Q: The target is a CHAP domain-containing protein from Runella: METCDIANDLEQYGSLKNGSKVVIDKKKDEGSCWEFVEMALREKGYQNHEKGGLGDLYVWGAPVDERLIKTGDILQFYKHEYKLKNGTRSKRGPLHTAIVSSYNDDRSIVRVWEQHVTKPSRVVRNKVYLKATGDCEEVIGEVKAFRPVKRLR

The starting minibinder is: QLITEAEMRMMLPALLQFSLYLNMADNIEDIAEELRSKGASEEEIREEQKKVARKYGKKMVEYLGLPVDMNSDENAERFYDFIMKEIARRENQ

Folding the sequences together gives this model.
């Protein structure tokens, strides 16, 4: 099946952790956005993140063109914000990381598994606009996508 | 020929296996939200949602080798009704 992905284990990890707080170090108990993604990679046997060049932008795998995002890809947000026509705003920044759960054809809308967007922090599933469409009148900031790479044994 | 309930019950696990169920369900929800905001009738919304269900149904009948023509409006409607029931069931859990 050329255009279909096999059931993605990173998406399934997000679904399994829904409502839970994922931490790397239980003593710190922060439950940050990147901790959730890093634990997903560890548990499912993918390569860990690398710090990207300038600044603290993380590299989570092989770069993916935004038009080719698929379930299980990792999104790295930089000052991302969208505004709905009703005035609602949503920010993921200045830095944020999430796992793609679903996407529409033009990748203007995704749903992601993410952590550190609620108080208390827990894994949740949210709709995120990547381009202005429908009820979303404006999207600013940047998003980079990565395809996780399996570890060699 | 008409798609059977047995065939549709085979298609649902396959949609889940290929991570297509959530893509389909979310797109069905999003098109309804968009069309309602523009004042579309429930019939217009149903027709557009049926197109989404047909798209995913075609993929599954091809994969499973089922003798079902998803271009048939009757088959698309039966599959759409089946999927809408499944979406409702999962939302009540």
């Amino acid at each position: 099946m050329e255009t279909c992905d096999i059931a993605n284990d990173l998406e399934q990890y997000g679904s399994l952790k829904n409502g839970s707080k994922v931490v790397i170090d239980k003593k710190k108990d922060e439950g940050s956005c990147w901790e959730f993604v890093e634990m997903a990679l560890r548990e499912k046997g993918y390569q860990n993140h690398e710090k990207g060049g300038l600044g603290d932008l993380y590299v989570w795998g092989a770069p993916v063109d935004e038009r080719l995002i698929k379930t299980g890809d990792i999104l790295q947000f930089y000052k991302h914000e969208y505004k709905l026509k009703n005035g609602t705003r949503s920010k993921r920044g200045p830095l944020h990381t999430a796992i793609v759960s679903s996407y529409n054809d033009d990748r203007s809308i995704v749903r992601v598994w993410e952590q550190h967007v609620t108080k208390p922090s827990r894994v949740v599933r949210n709709k995120v606009y990547l381009k202005a469409t429908g009820d979303c009148e404006e999207v600013i900031g940047e998003v980079k996508a990565f395809r996780p790479v399996k570890r060699l044994r | 020929q008409l798609i059977t309930e047995a065939e549709m019950r085979m298609m649902l696990p396959a949609l889940l296996q290929f991570s297509l169920y959530l893509n389909m369900a979310d797109n069905i929800e999003d098109i309804a939200e968009e069309l309602r905001s523009k004042g579309a009738s429930e019939e217009e919304i149903r027709e557009e949602q049926k197109k989404v269900a047909r798209k995913y149904g075609k993929k599954m009948v091809e994969y499973l080798g089922l003798p079902v023509d998803m271009n048939s409006d009757e088959n698309a409607e039966r599959f759409y009704d089946f999927i809408m029931k499944e979406i409702a069931r999962r939302e009540n859990q």

A: No experiment stands behind these structures or binding outcomes; all are predictions.

Q: Would the binder swaps S19L and D26Q help or hurt the interaction with the target?

A: Hurt, badly, by prediction, so the starting design remains the parent sequence. The binder's loop residue Ser19 hydrogen-bonds to the backbone of target Asn8, while Asp26, in its second helix, hydrogen-bonds to target Ser102 and forms salt bridges with Arg111 and Arg125. The mutant cannot be placed reliably. Leucine lacks the hydroxyl and glutamine the charge, so either loss could matter.

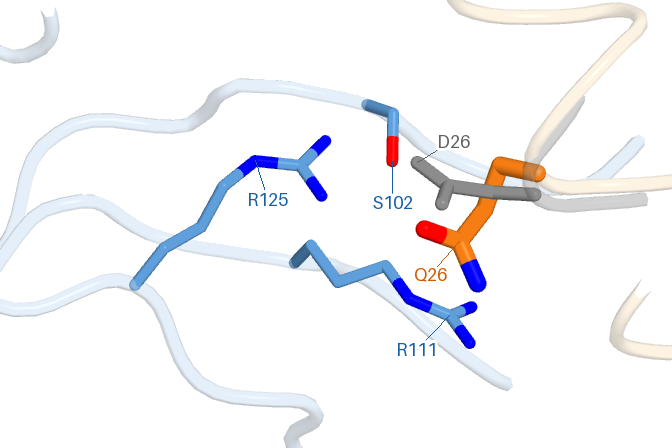
D26Q overlaid on the parent's pose near Ser102, Arg111 and Arg125, with the old side chain gray, the new one orange and target residues blue. Throughout, dashed lines are the polar contacts of just the one model drawn; the text goes by what most predictions agree on, which may be fewer bonds.

Q: Does binding get worse or better with Q17K and F18N?

A: Better, the prediction says, and this mutant becomes the parent sequence. Both swaps lie in the binder's first helix. Lys17 keeps Gln17's hydrogen bond to target Ala7, which involves only backbone atoms. Phe18 rests against target Met1, Cys4, Asp5 and Ile6, whereas Asn18 merely grazes Cys4 and Ile6. The ring seems dispensable, but the contacts don't explain the gain.

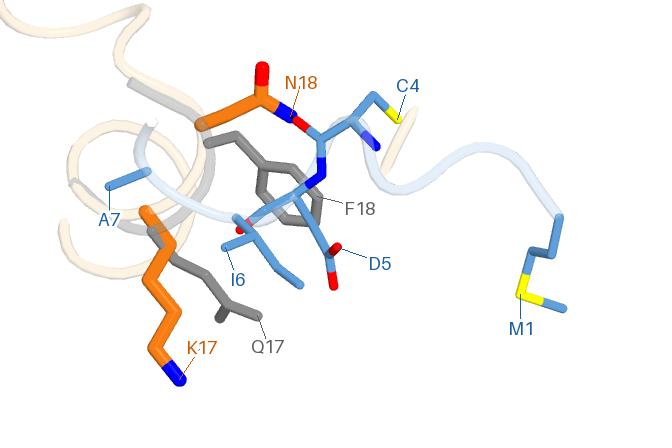
F18N and Q17K beside target Met1, Cys4, Asp5, Ile6 and Ala7.

Q: Would K17S and D30R likely compromise the binder's hold?

A: Yes, severely, as modelled, and neither is kept. No dependable pose emerges. Serine could in principle keep Lys17's backbone bond to target Ala7. Asp30, in the binder's second helix, pairs with target Arg111 and Lys127, so putting a positive charge there is the likelier culprit.

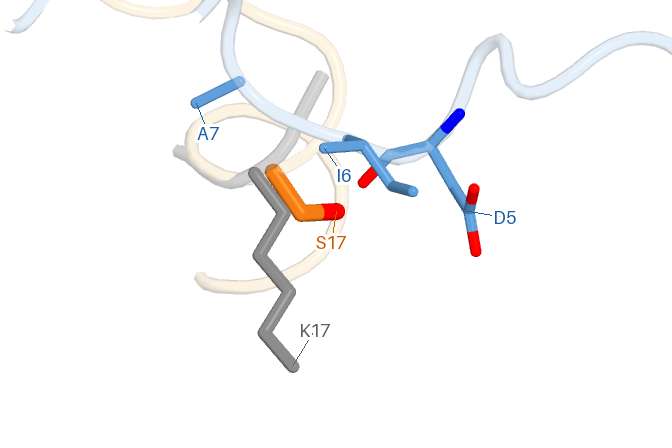
K17S overlaid on the parent's pose near target Asp5, Ile6 and Ala7.

Q: Are L22A and K55F a neutral change as far as binding goes?

A: Yes, about neutral in prediction, so the parent sequence stays. Shortening the binder's Leu22 removes faint contacts with target Glu11, Ser101, Ser102 and Arg125. In the third helix, Lys55's salt bridge with target Asp105 gives way to Phe55 lying against target Gly61, Ala62, Pro63 and Val149. The binder docks differently, so the tie says little about either residue's worth in the original pose.

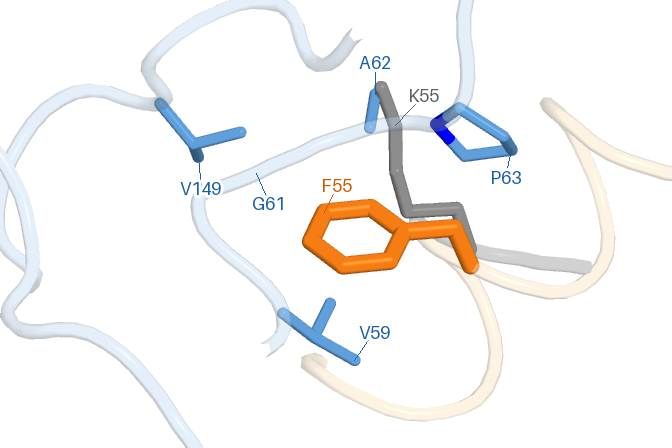
K55F near target Val59, Gly61, Ala62, Pro63 and Val149, with the old binder overlaid on the new pose.

Q: Would N23F and E29W help or hurt?

A: They are predicted to hurt greatly and are dropped. In the binder's second helix, Asn23 sits against target Ser102 and Tyr103, hydrogen-bonding to the latter's backbone, and Glu29 pairs with target Arg111. The mutant has no convincing placement. Large rings may crowd this polar strand surface, though neither swap can be singled out.

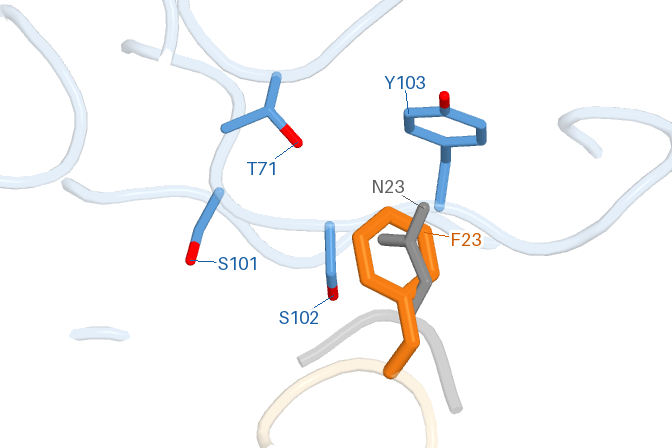
N23F beside target Thr71, Ser101, Ser102 and Tyr103.

Q: Is binding worse or better with E29D and Y56F?

A: Worse, as computed, so the parent sequence stands. The binder's Asp29 loses Glu29's salt bridge to target Arg111, perhaps because it is shorter. The pose shifts: binder Phe56, where tyrosine had no lasting contact, joins Lys59 against target Met1, and binder Tyr63 meets target Ile6. Meanwhile the binder's Asn23 stops resting on target Tyr103. The new contacts apparently don't make up for the disturbance along the strands.

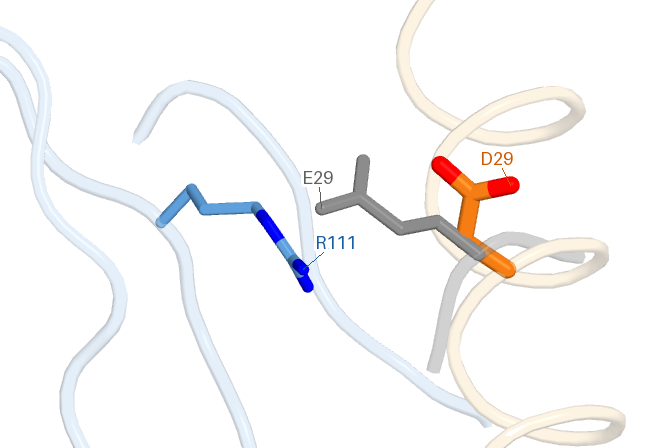
E29D beside target Arg111.

Q: Would N18T and S19V compromise the hold?

A: Unlikely; the predicted hold stays about the same, and so does the parent sequence. The binder's Thr18 settles against target Ile6, which Asn18 only brushed. Val19 keeps Ser19's contact with target Thr71 and adds packing and a backbone hydrogen bond with Ile6. Binder Leu20, Leu22 and Asp30 also gain contact with target Ile6, Glu11 and Ile109, respectively. More contact alone need not improve a design.

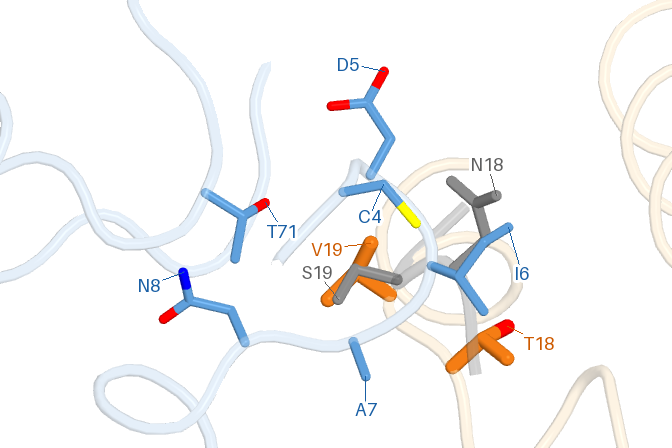
S19V and N18T near target Cys4, Asp5, Ile6, Ala7, Asn8 and Thr71.

Q: Are D30E and E34L neutral?

A: No, they are predicted to be very detrimental and are left behind. The binder's Asp30 bridges to target Arg111 and Lys127, and Glu34, a turn further along, lies against target Gly134. The mutant's position is uncertain. Glutamate preserves the charge at 30, so its extra length may fit poorly, or leucine may be unsuited to the target's loop.

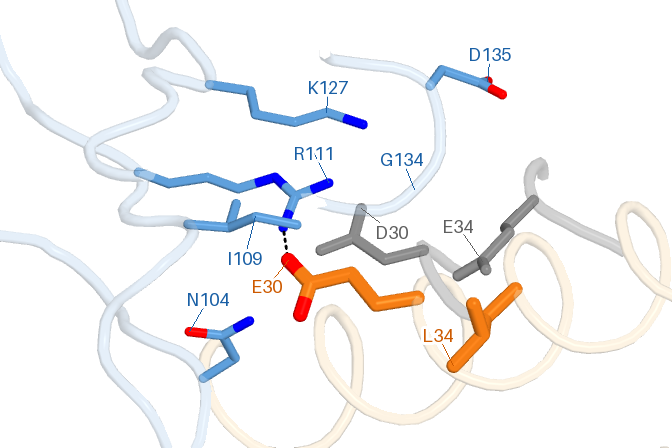
D30E and E34L near target Asn104, Ile109, Arg111, Lys127, Gly134 and Asp135.

Q: Would D26E and D30W help or hurt?

A: Hurt, in the prediction, and neither is adopted. The binder's Glu26 keeps Asp26's links to target Ser102, Arg111 and Arg125. Trp30 gives up Asp30's salt bridges and spreads over target Ser102, Tyr103, Asn104, Ile109, Val110, Arg111 and Lys127. The pose shifts, with binder Asn18 gaining target Ile6 and binder Glu29 losing Arg111. Broad packing seems a poor substitute for charge pairing here.

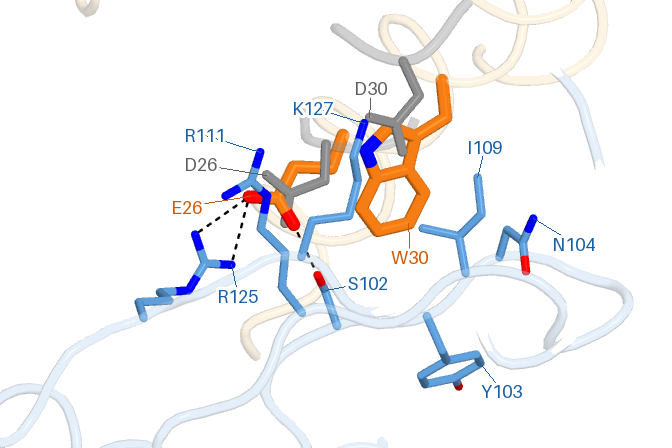
D30W and D26E near target Ser102, Tyr103, Asn104, Ile109, Arg111, Arg125 and Lys127.

Q: Do N27L and K55H make binding worse or better?

A: Much worse, by prediction, so the parent sequence is unchanged. The binder's Asn27 and Lys55 meet the target's loop residues Asn104 and Asp105, respectively, and the mutant finds no clear docking position. Leucine is nonpolar and histidine is short and mostly uncharged, so both may suit this polar loop less well.

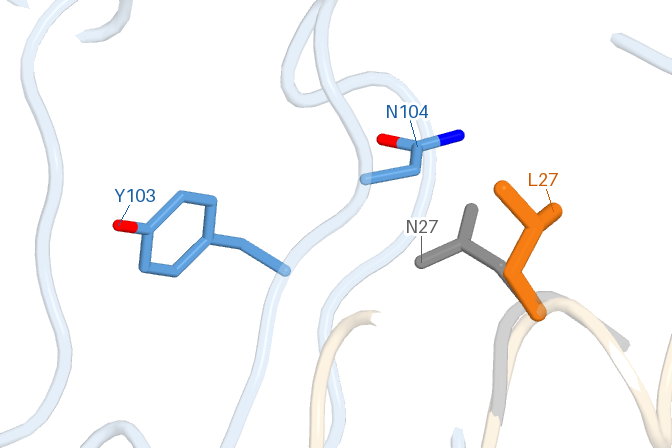
N27L beside target Tyr103 and Asn104.

Q: Would N23T and I28L compromise the hold?

A: Unlikely; the hold is predicted to tighten, making this the parent sequence. The binder's Thr23 stays against target Tyr103 without Asn23's hydrogen bond to its backbone. Neither isoleucine nor leucine at 28 has a lasting target contact, and binder Glu29 loses its bridge to target Arg111. The contacts don't account for the gain, although leucine generally favors helices more than isoleucine does.

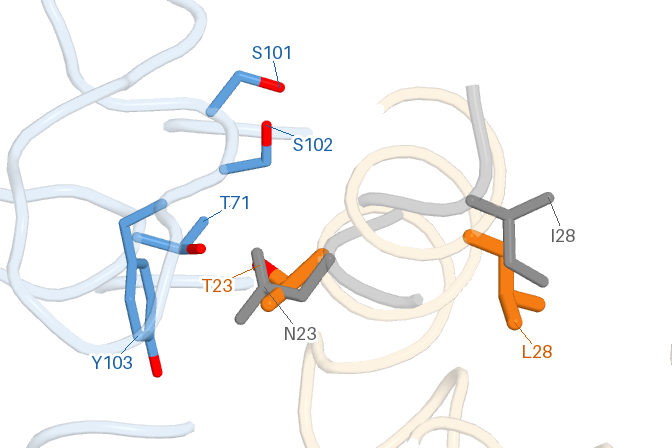
N23T and I28L, with target Thr71, Ser101, Ser102 and Tyr103.

Q: Are E29R and K55L neutral?

A: No, the modelled effect is strongly detrimental, and both are discarded. The binder's Glu29 now only skims target Arg111, while Lys55 still pairs with target Asp105. No trustworthy pose forms. Arg29 would bring like charges together and Leu55 cannot make a salt bridge, so either could be responsible.

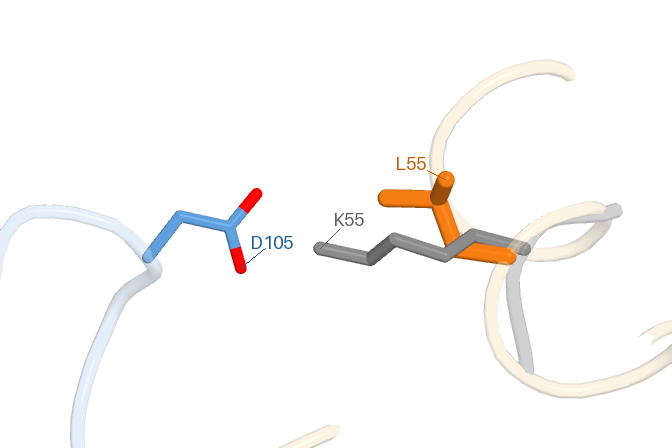
K55L overlaid on the parent's pose beside target Asp105.

Q: Would D26Y and S37R help or hurt?

A: Hurt, heavily, as computed, so neither carries forward. The binder's Ser37 just reaches target Asp135, whereas Asp26 engages Ser102, Arg111 and Arg125. The mutant cannot be docked with confidence. Tyrosine's bulk and lack of charge at 26 are the more plausible cause, though Arg37 may contribute.

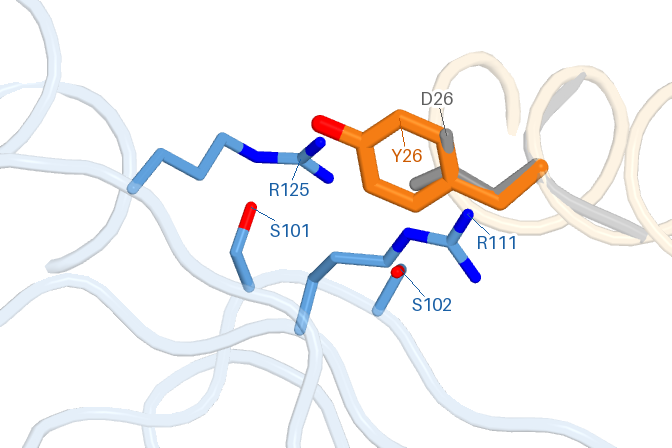
D26Y overlaid on the parent's pose near target Ser101, Ser102, Arg111 and Arg125.

Q: Does binding get worse or better with L16E and S19A?

A: Better, as predicted, and this mutant takes over as the parent sequence. In the binder's first helix, Glu16 brushes target Asn8 just as Leu16 did. In the loop, Ser19's hydrogen bond to Asn8 is replaced by Ala19 nestling against target Thr71. A small nonpolar group may suit that spot, but the credit can't be divided between the swaps.

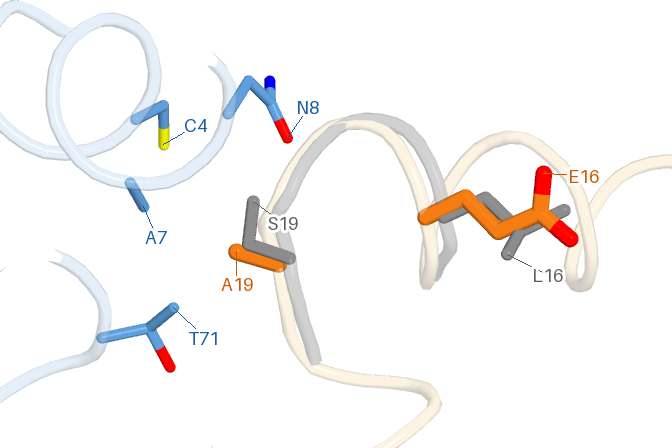
S19A and L16E near target Cys4, Ala7, Asn8 and Thr71.

Q: Would T23S and D26E compromise the hold?

A: Yes, the predicted hold suffers greatly, and the parent sequence stays. The mutant has no reliable placement. Serine lacks the methyl group of the binder's Thr23, which rests on target Ser102 and Tyr103, and glutamate lengthens Asp26 beside target Arg111 and Arg125. Glu26 kept its contacts in an earlier mutant, so the trouble may lie with Ser23 or the combination.

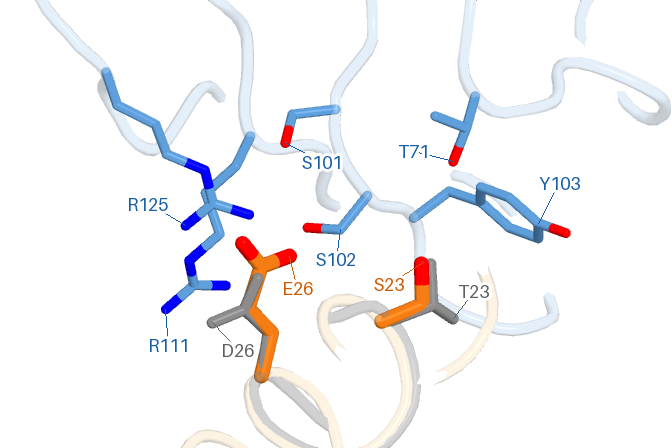
D26E and T23S overlaid on the parent's pose near target Thr71, Ser101, Ser102, Tyr103, Arg111 and Arg125.

Q: Are N27R and E33Q neutral?

A: No, they are highly detrimental in prediction and aren't retained. The binder's Asn27 hydrogen-bonds to the backbone of target Tyr103 and lies against Asn104, while Arg27 holds no lasting contact. Binder Lys17 also loses a backbone hydrogen bond to target Asn8. Gln33 grazes target Lys127 as Glu33 did, which points toward the loss of the compact amide at 27.

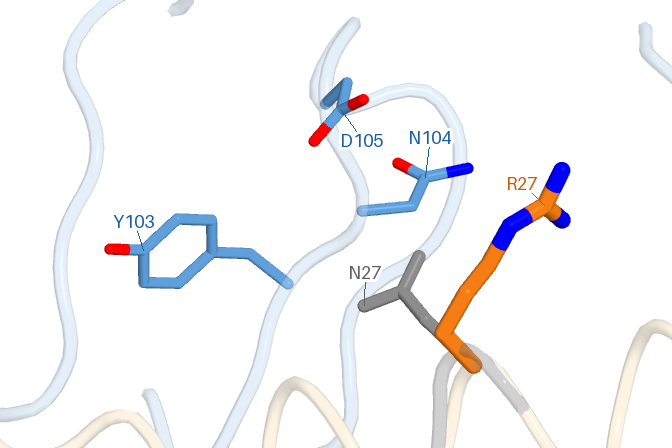
N27R beside target Tyr103, Asn104 and Asp105.

Q: Would A19S and T23N help or hurt?

A: Hurt, by a large predicted margin, so both are set aside. These swaps restore starting residues. The binder's Ser19 trades alanine's contact with target Thr71 for hydrogen bonding to Asn8, and Asn23 regains its bond to the backbone of target Tyr103. Binder Asp26, however, loses its packing against target Ser102. Despite the added hydrogen bonds, alanine and threonine may seat the helix better.

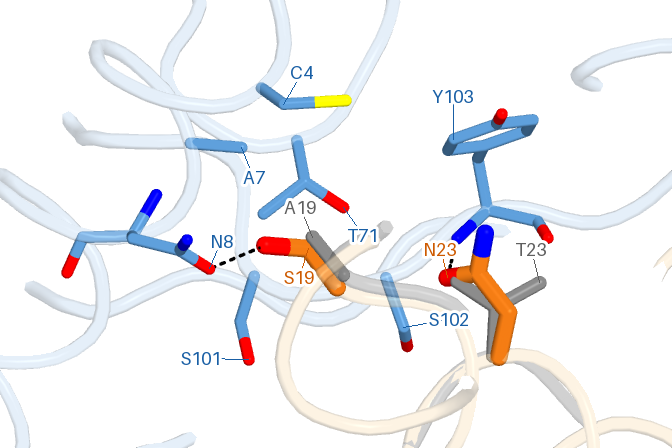
T23N and A19S near target Cys4, Ala7, Asn8, Thr71, Ser101, Ser102 and Tyr103.

Q: Is binding worse or better with D30S and E34D?

A: Far worse, as modelled, leaving the parent sequence in place. The binder's Ser30 offers only a hydrogen bond to target Arg111, where Asp30 made salt bridges with Arg111 and Lys127. Asp34 skims target Gly134 as Glu34 did, so the lost charge at 30 is the likelier explanation.

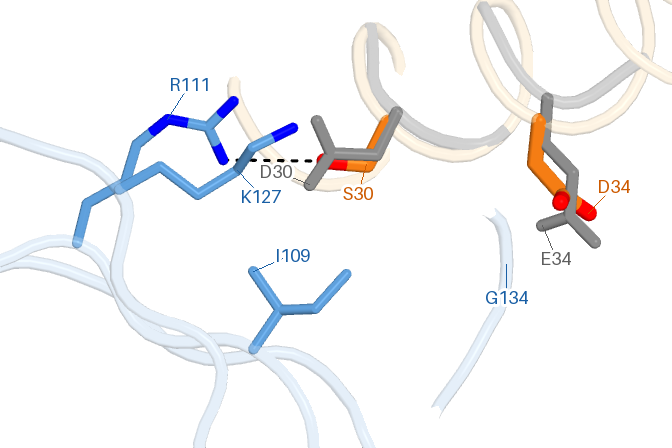
D30S and E34D near target Ile109, Arg111, Lys127 and Gly134.

Q: Which design comes out best overall?

A: The one carrying L16E, Q17K, F18N, S19A, N23T and I28L, predicted to bind far better than the start, with a confidently modelled interface: QLITEAEMRMMLPALEKNALYLTMADNLEDIAEELRSKGASEEEIREEQKKVARKYGKKMVEYLGLPVDMNSDENAERFYDFIMKEIARRENQ

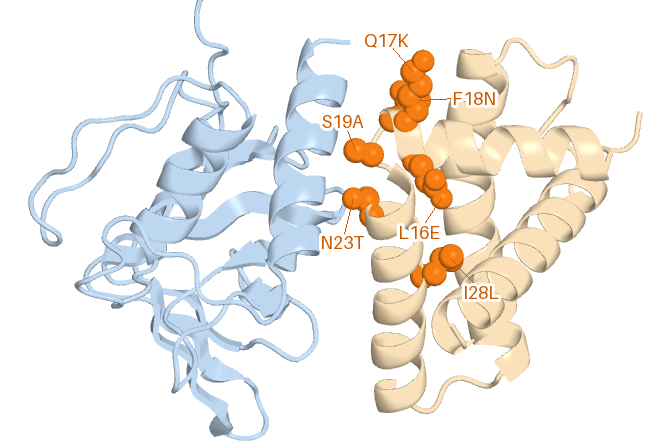
The final complex, with the target pale blue, the binder pale orange and side chains that differ from the start as orange spheres.

Q: What does this target want from a binder?

A: The predictions favor short acidic side chains facing its basic strand surface: binder Asp26 against target Ser102, Arg111 and Arg125, and binder Asp30 against Arg111 and Lys127. Every mutant altering either fares worse, even with glutamate, although each also carries another swap.

Nearby, they favor a compact amide at binder position 27 for target Tyr103 and Asn104, threonine at 23 against Ser102 and Tyr103, alanine at 19 against Thr71, and lysine at 55 for Asp105. The binder's Lys17 backbone and Leu22 meet the target's helix at Asn8 and Glu11, while a ring at 18 and a salt bridge from 29 appear unnecessary.

The predictions argue against positive charge at binder positions 29 and 30, bulky replacements at 23, 26, 27 and 30, and adding hydrogen bonds or packing at the expense of the central charge pairs.